# Minibinder variants against a response regulatory domain

The target was a response regulatory domain-containing protein from Alphaproteobacteria.

Target sequence: MAVDYSKLSILIVEDDTFTRGLIRKVLKEIGVRSISESSNGKDGLMEVVRTRPDIVFCDIHMAPMNGKQFLQGVRGIKVKDVDKTPVIFLTGDADLSTVRFAKEHNVNGYLVKPISLAKLRDSIDAVVSSNVGMTQWLT

Starting binder sequence: SRDRLDRAAEEFVEVMSRIKEEDGSPEVDEEVGLRAFRQMKRIARKYGVDARALLRRAFEENVGVVMYWAAALYFLLEEERNQ

None of these binders was made or assayed; all structures and effects on binding are predictions.

## The binder loop and the target's Lys78 and Lys80

The first mutant changed binder Val28 to Trp and Arg81 to Gln. Val28, in a loop, formed backbone-to-backbone hydrogen bonds with target Gly76 and Lys78, while Arg81, in helix 4, only grazed target Arg50. The pair was computed to be unfavorable, so the starting design remained the current lead. The mutant could not be placed reliably on the target. A bulky indole may have disturbed the backbone pairing, though the two mutations were not separated.

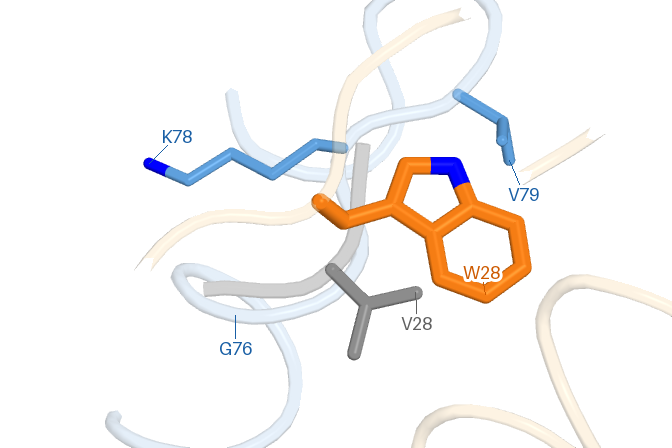
Binder Val28 to Trp near target Gly76, Lys78 and Val79, with the old side chain gray, the new one orange and target residues blue. These views use one predicted model apiece and draw its polar contacts as dashes; the text goes by what most predictions agree on, which may be fewer bonds.

Binder Glu27, which lay against target Gly76 and formed a salt bridge with target Lys78, was changed to Gln. This mutation was computed to be unfavorable. No dependable binding position emerged. Glutamine keeps the shape but removes the charge, suggesting that the charge helped orient the loop.

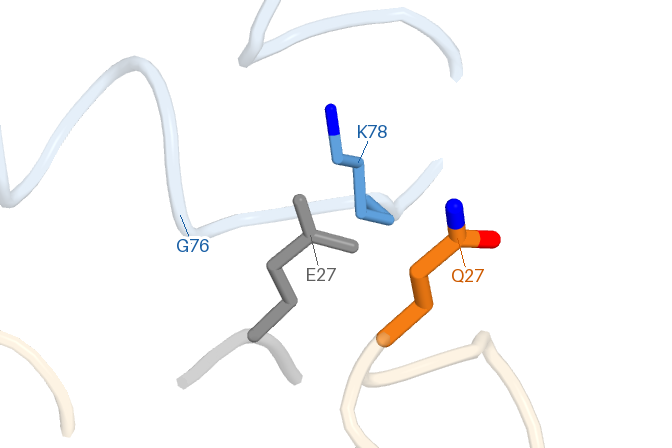
Binder Glu27 to Gln, overlaid on the earlier pose, beside target Gly76 and Lys78.

The next mutant combined Glu30 to Leu in binder helix 2 with Tyr74 to Trp in helix 4. Glu30 had made a salt bridge with target Lys80, and Tyr74 had rested on target Val49, Val79 and Lys80. The computed effect was unfavorable, and the geometry of the complex was uncertain. Either the lost charge pair or the larger ring could have been responsible.

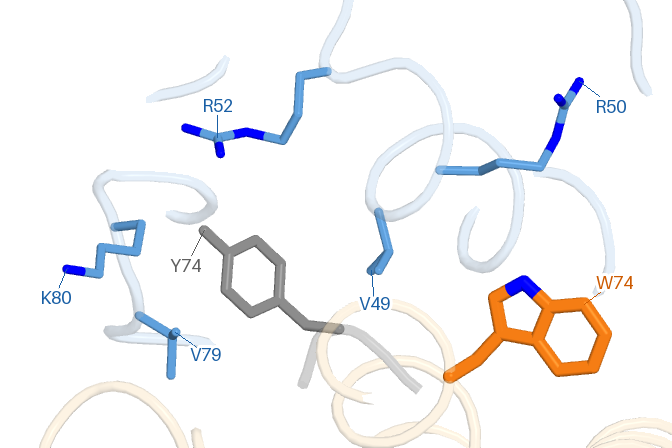
Binder Tyr74 to Trp, overlaid on the earlier pose, near target Val49, Val79 and Lys80.

Binder Val28 to Arg was paired with Arg81 to Trp, again altering the residue hydrogen-bonded to target Gly76 and Lys78 and the one skimming target Arg50. This combination was also computed to be unfavorable, with no well-defined complex. Valine's branched side chain may favor the extended backbone needed for pairing, although position 81 could have contributed both times.

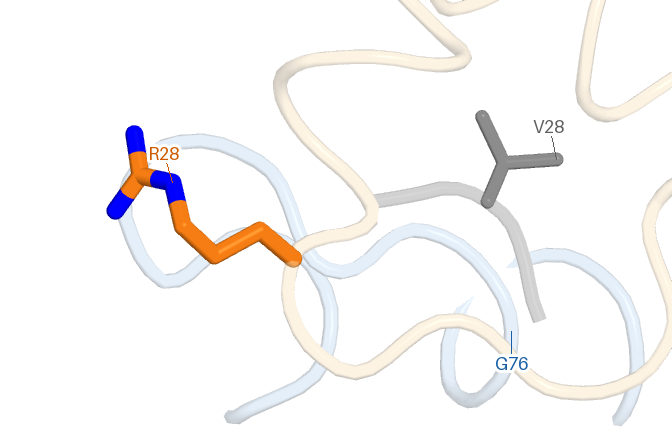
Binder Val28 to Arg, overlaid on the earlier pose, beside target Gly76.

## Helices 3 and 4 and the target's Val49 and Val79

In binder helix 4, Leu77 sat against target Arg50 and was changed to Met. The exchange was computed to be unfavorable and left the binder's placement unresolved. Methionine is also hydrophobic, but its flexible, unbranched chain may have fitted less well.

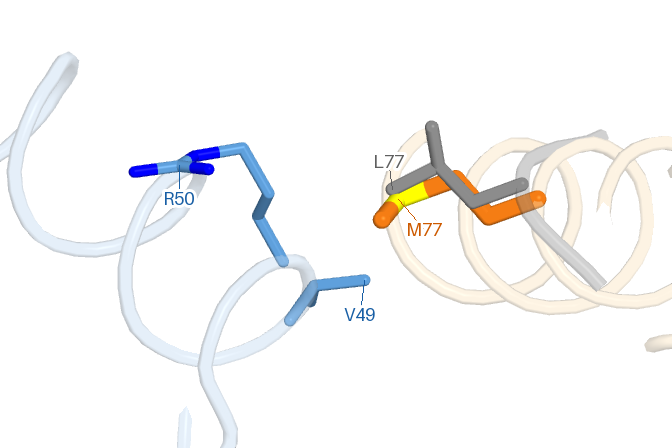
Binder Leu77 to Met beside target Val49 and Arg50.

Binder Phe59 to Ala came together with Tyr74 to Val. Phe59, in helix 3, had leaned on target Lys42 and hydrogen-bonded to it through the backbone; Tyr74 had covered target Val49, Val79 and Lys80. This mutant was computed to be strongly favorable and became the current lead. Val74 kept the tyrosine's partners, Ala59 hardly reached target Lys42, and binder Trp69 gained contact with that lysine. Less aromatic bulk may have let the helices settle better, but neither mutation can be credited alone.

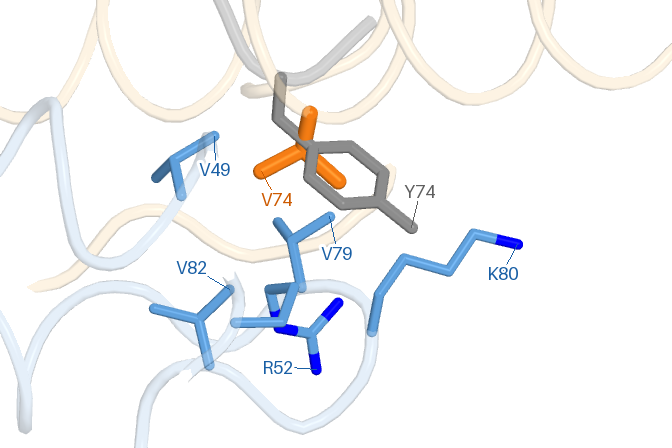
Binder Tyr74 to Val among target Val49, Val79, Lys80 and Val82.

Binder Ala71, in marginal contact with target Val79, was changed to Gly. The computed result was strongly unfavorable, and no reliable bound arrangement was found. So faint a contact hardly explains this; more likely, glycine's flexibility destabilized helix 4, which carried much of the interface.

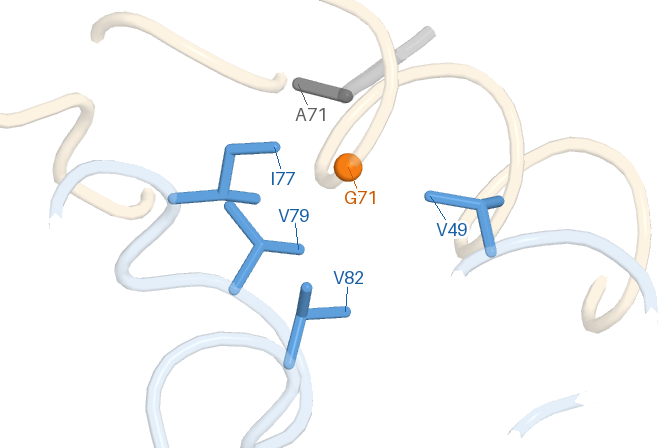
Binder Ala71 to Gly, overlaid on the earlier pose, near target Val49, Ile77, Val79 and Val82.

## Around the target's Gly76 to Val79 stretch

Another mutant joined Asp29 to Leu in the binder loop with Leu77 to Ile. Asp29 had brushed target Lys78 and Val79, and in the current lead Leu77 rested on target Val49. Together they were computed to be strongly unfavorable. Leu29 lay against target Lys78 and binder Ile77 still met target Val49, so the contacts did not explain the result. Lost negative charge near the target's lysines, or isoleucine's weaker preference for helices, may have mattered.

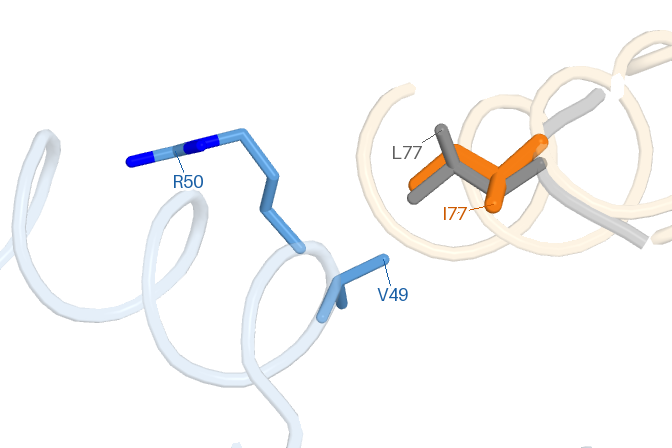
Binder Leu77 to Ile beside target Val49 and Arg50.

Binder Val28 to Ile was tried with Met67 to Val. Val28 had paired with the backbone of target Gly76 and Lys78, while Met67 reached from helix 4 across target Gly73, Gly76 and Ile77. The mutant was computed to be markedly unfavorable. Ile28 preserved the hydrogen bonds, but Val67 touched only target Ile77. Binder Glu27 also lost target Gly76, and binder Trp69 lost target Lys42. Valine was plausibly too short to cover the shallow surface over the glycines, though its effect was not isolated.

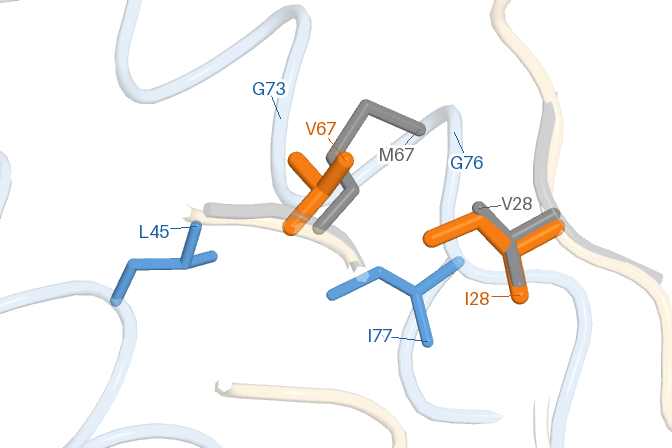
Binder Val28 to Ile and Met67 to Val, with target Leu45, Gly73, Gly76 and Ile77.

Binder Asp29, at the fringe of target Lys78 and Val79, was next changed to Met. Alone, this mutation was computed to be strongly unfavorable, with no trustworthy placement. Aspartate may have supported the loop's shape or complemented the nearby positive charge despite making little direct contact.

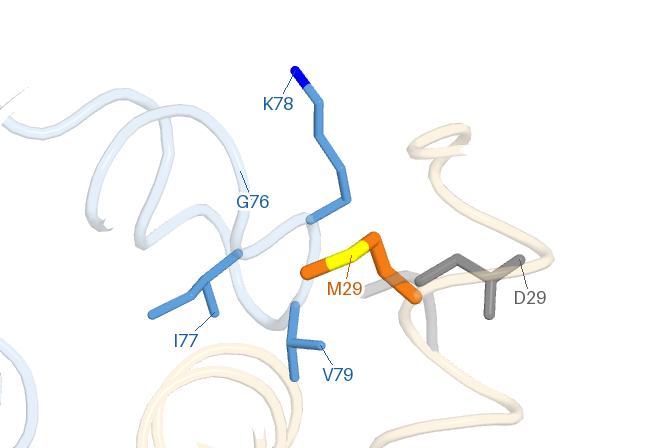
Binder Asp29 to Met, overlaid on the earlier pose, near target Gly76, Ile77, Lys78 and Val79.

## The target's Met46 face and Lys80 edge

Arg56 in binder helix 3, which had no persistent target contact, was changed to Tyr. The mutation was computed to be favorable and was carried into the current lead. Tyr56 settled on target Met46, and the good match between an aromatic ring and methionine probably explained the gain. Binder Trp69 lost target Lys42, and binder Glu27 lost its salt bridge to target Lys78, so neither interaction appeared essential here.

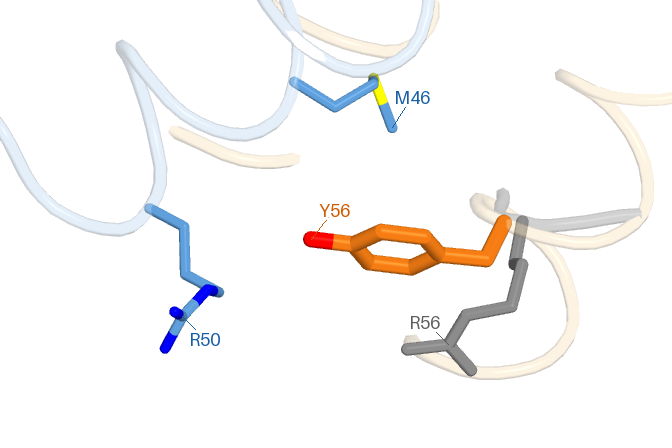
Binder Arg56 to Tyr beside target Met46 and Arg50.

Binder Glu30 to Gln was combined with Glu78 to Asp. Glu30 now lay against target Val79, while Glu78, in helix 4, contacted target Lys80 and formed a salt bridge with it. The pair was computed to be strongly unfavorable, and the binding position became uncertain. Neutralizing one acid and shortening the other may have weakened the predicted attraction to this lysine-bearing loop.

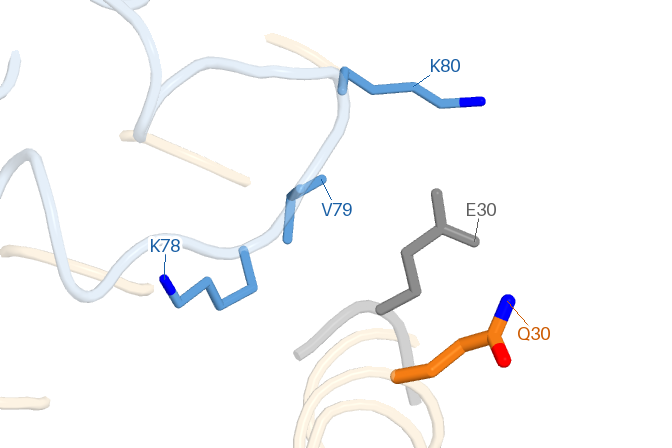
Binder Glu30 to Gln, overlaid on the earlier pose, near target Lys78, Val79 and Lys80.

Binder Asp29 to Glu accompanied Val66 to Trp. Asp29 had skimmed target Lys78 and Val79, and Val66, in helix 4, had nestled against target Leu45, Met46 and Met65. A strongly unfavorable effect was computed. Glu29 only grazed target Val79, and Trp66 kept target Leu45 and Met65 but lost Met46. Binder Phe75 gained target Lys80, yet binder Val63 left target Met65, binder Leu77 left target Val49, and the binder's Glu78 salt bridge broke. Such scattered changes suggested that the indole had shifted the binder, although Glu29 may have shared the blame.

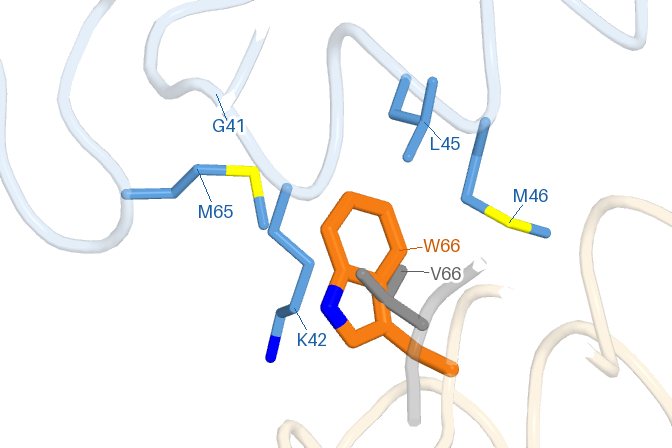
Binder Val66 to Trp among target Lys42, Leu45, Met46 and Met65.

Binder Val74, seated on target Val49, Val79 and Lys80, was changed to Ala. This was computed to be unfavorable. Ala74 scarcely reached those partners, and new contacts from binder Val66, Phe75 and Leu77 to target Lys42, Lys80 and Arg50, respectively, did not compensate. A lone methyl group probably underfilled the site.

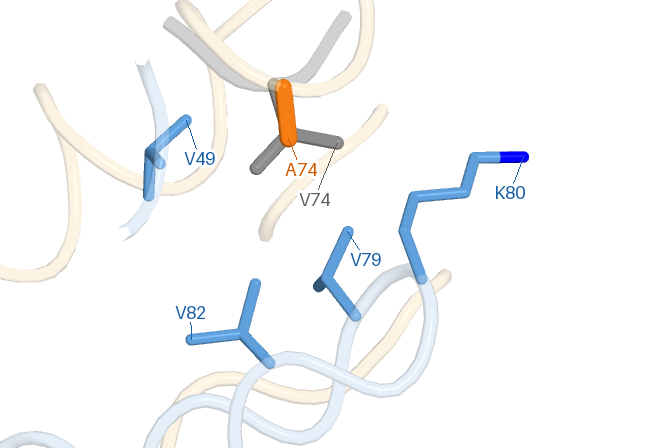
Binder Val74 to Ala among target Val49, Val79, Lys80 and Val82.

Trp69 in binder helix 4, which rested on target Met46, was changed to Leu. Computed to be strongly favorable, this mutant became the current lead. Leu69 retained target Met46, while binder Ala59 gained contact with that methionine and a backbone hydrogen bond to target Lys42. Binder Val66 also reached the lysine. The smaller side chain probably allowed helix 3 to approach more closely.

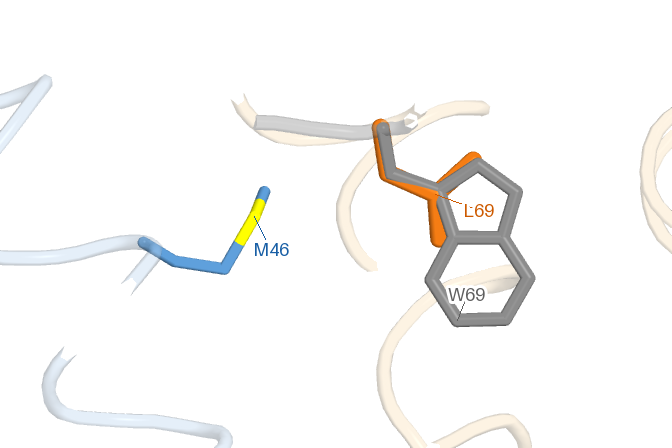
Binder Trp69 to Leu beside target Met46.

## The periphery of the interface

Glu10 in binder helix 1, without any lasting target contact, was changed to Arg. The mutation was computed to be essentially neutral and was not carried forward. Arg10 likewise stayed clear of the target, which probably explained why the charge reversal was tolerated.

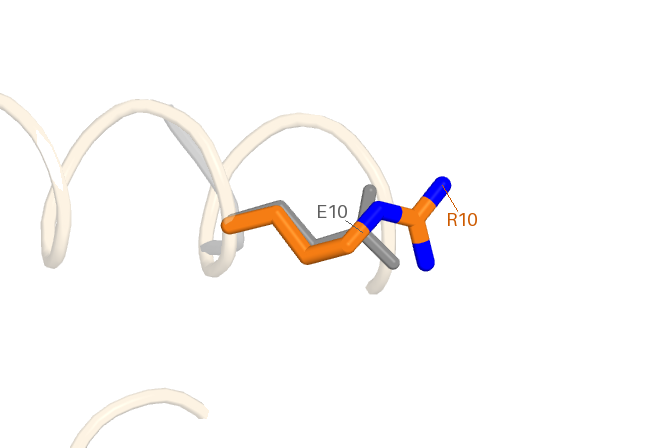
Binder Glu10 to Arg, with no target residue near enough to draw.

Leu55 in binder helix 3 lightly touched target Met46 and was changed to Arg. The computed effect was strongly unfavorable. Arg55 lay against target Met46, but binder Tyr56 and Ala59 both lost that residue, and the hydrogen bond from Ala59 to target Lys42 disappeared. The long, charged side chain seemed to displace better-suited neighbors.

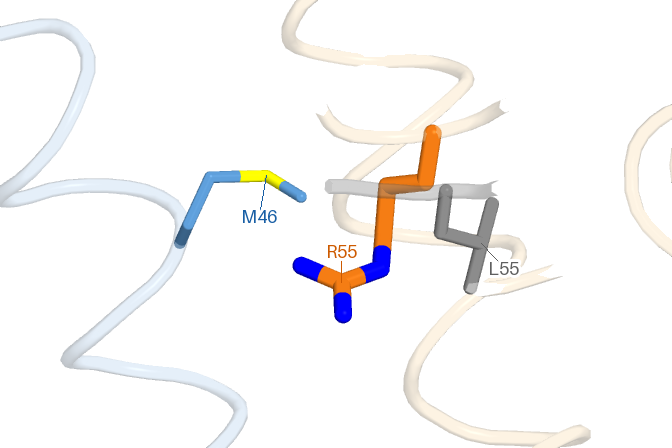
Binder Leu55 to Arg beside target Met46.

## The interface as a whole

The best design carried binder Arg56 to Tyr, Phe59 to Ala, Trp69 to Leu and Tyr74 to Val. It was computed to be far more favorable than the start, with a confidently predicted interface.

Final binder sequence: SRDRLDRAAEEFVEVMSRIKEEDGSPEVDEEVGLRAFRQMKRIARKYGVDARALLYRAAEENVGVVMYLAAALVFLLEEERNQ

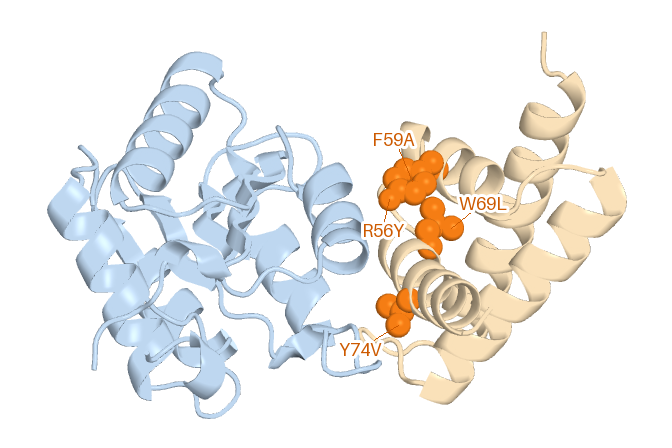
The final complex, with the target pale blue, the binder pale orange and side chains that differ from the start as orange spheres.

The predictions favored a hydrophobic binder face with carefully sized side chains. Binder Tyr56, Ala59, Val66 and Leu69 surrounded target Met46 with an aromatic ring and compact aliphatic groups, leaving room for a backbone hydrogen bond to target Lys42. Binder Val63 covered target Pro64 and Met65, and the long binder Met67 spanned target Gly73, Gly76 and Ile77. Binder Leu73, Val74, Phe75 and Leu77 covered the patch around target Val49 and Val79, with valine preferred to alanine at 74 and leucine to methionine at 77.

Along the target's Gly76 to Lys80 stretch, the predictions favored backbone pairing through binder Val28 and keeping the binder's acidic Glu27, Asp29, Glu30 and Glu78. They argued against glycine at binder position 71, arginine at 55, tryptophan at 69 and removal of the loop's negative charges. Bulky residues at 28, 59, 66 and 74 also looked best avoided, although that evidence, like the evidence for Glu30, Met67 and Glu78, came only from paired mutations.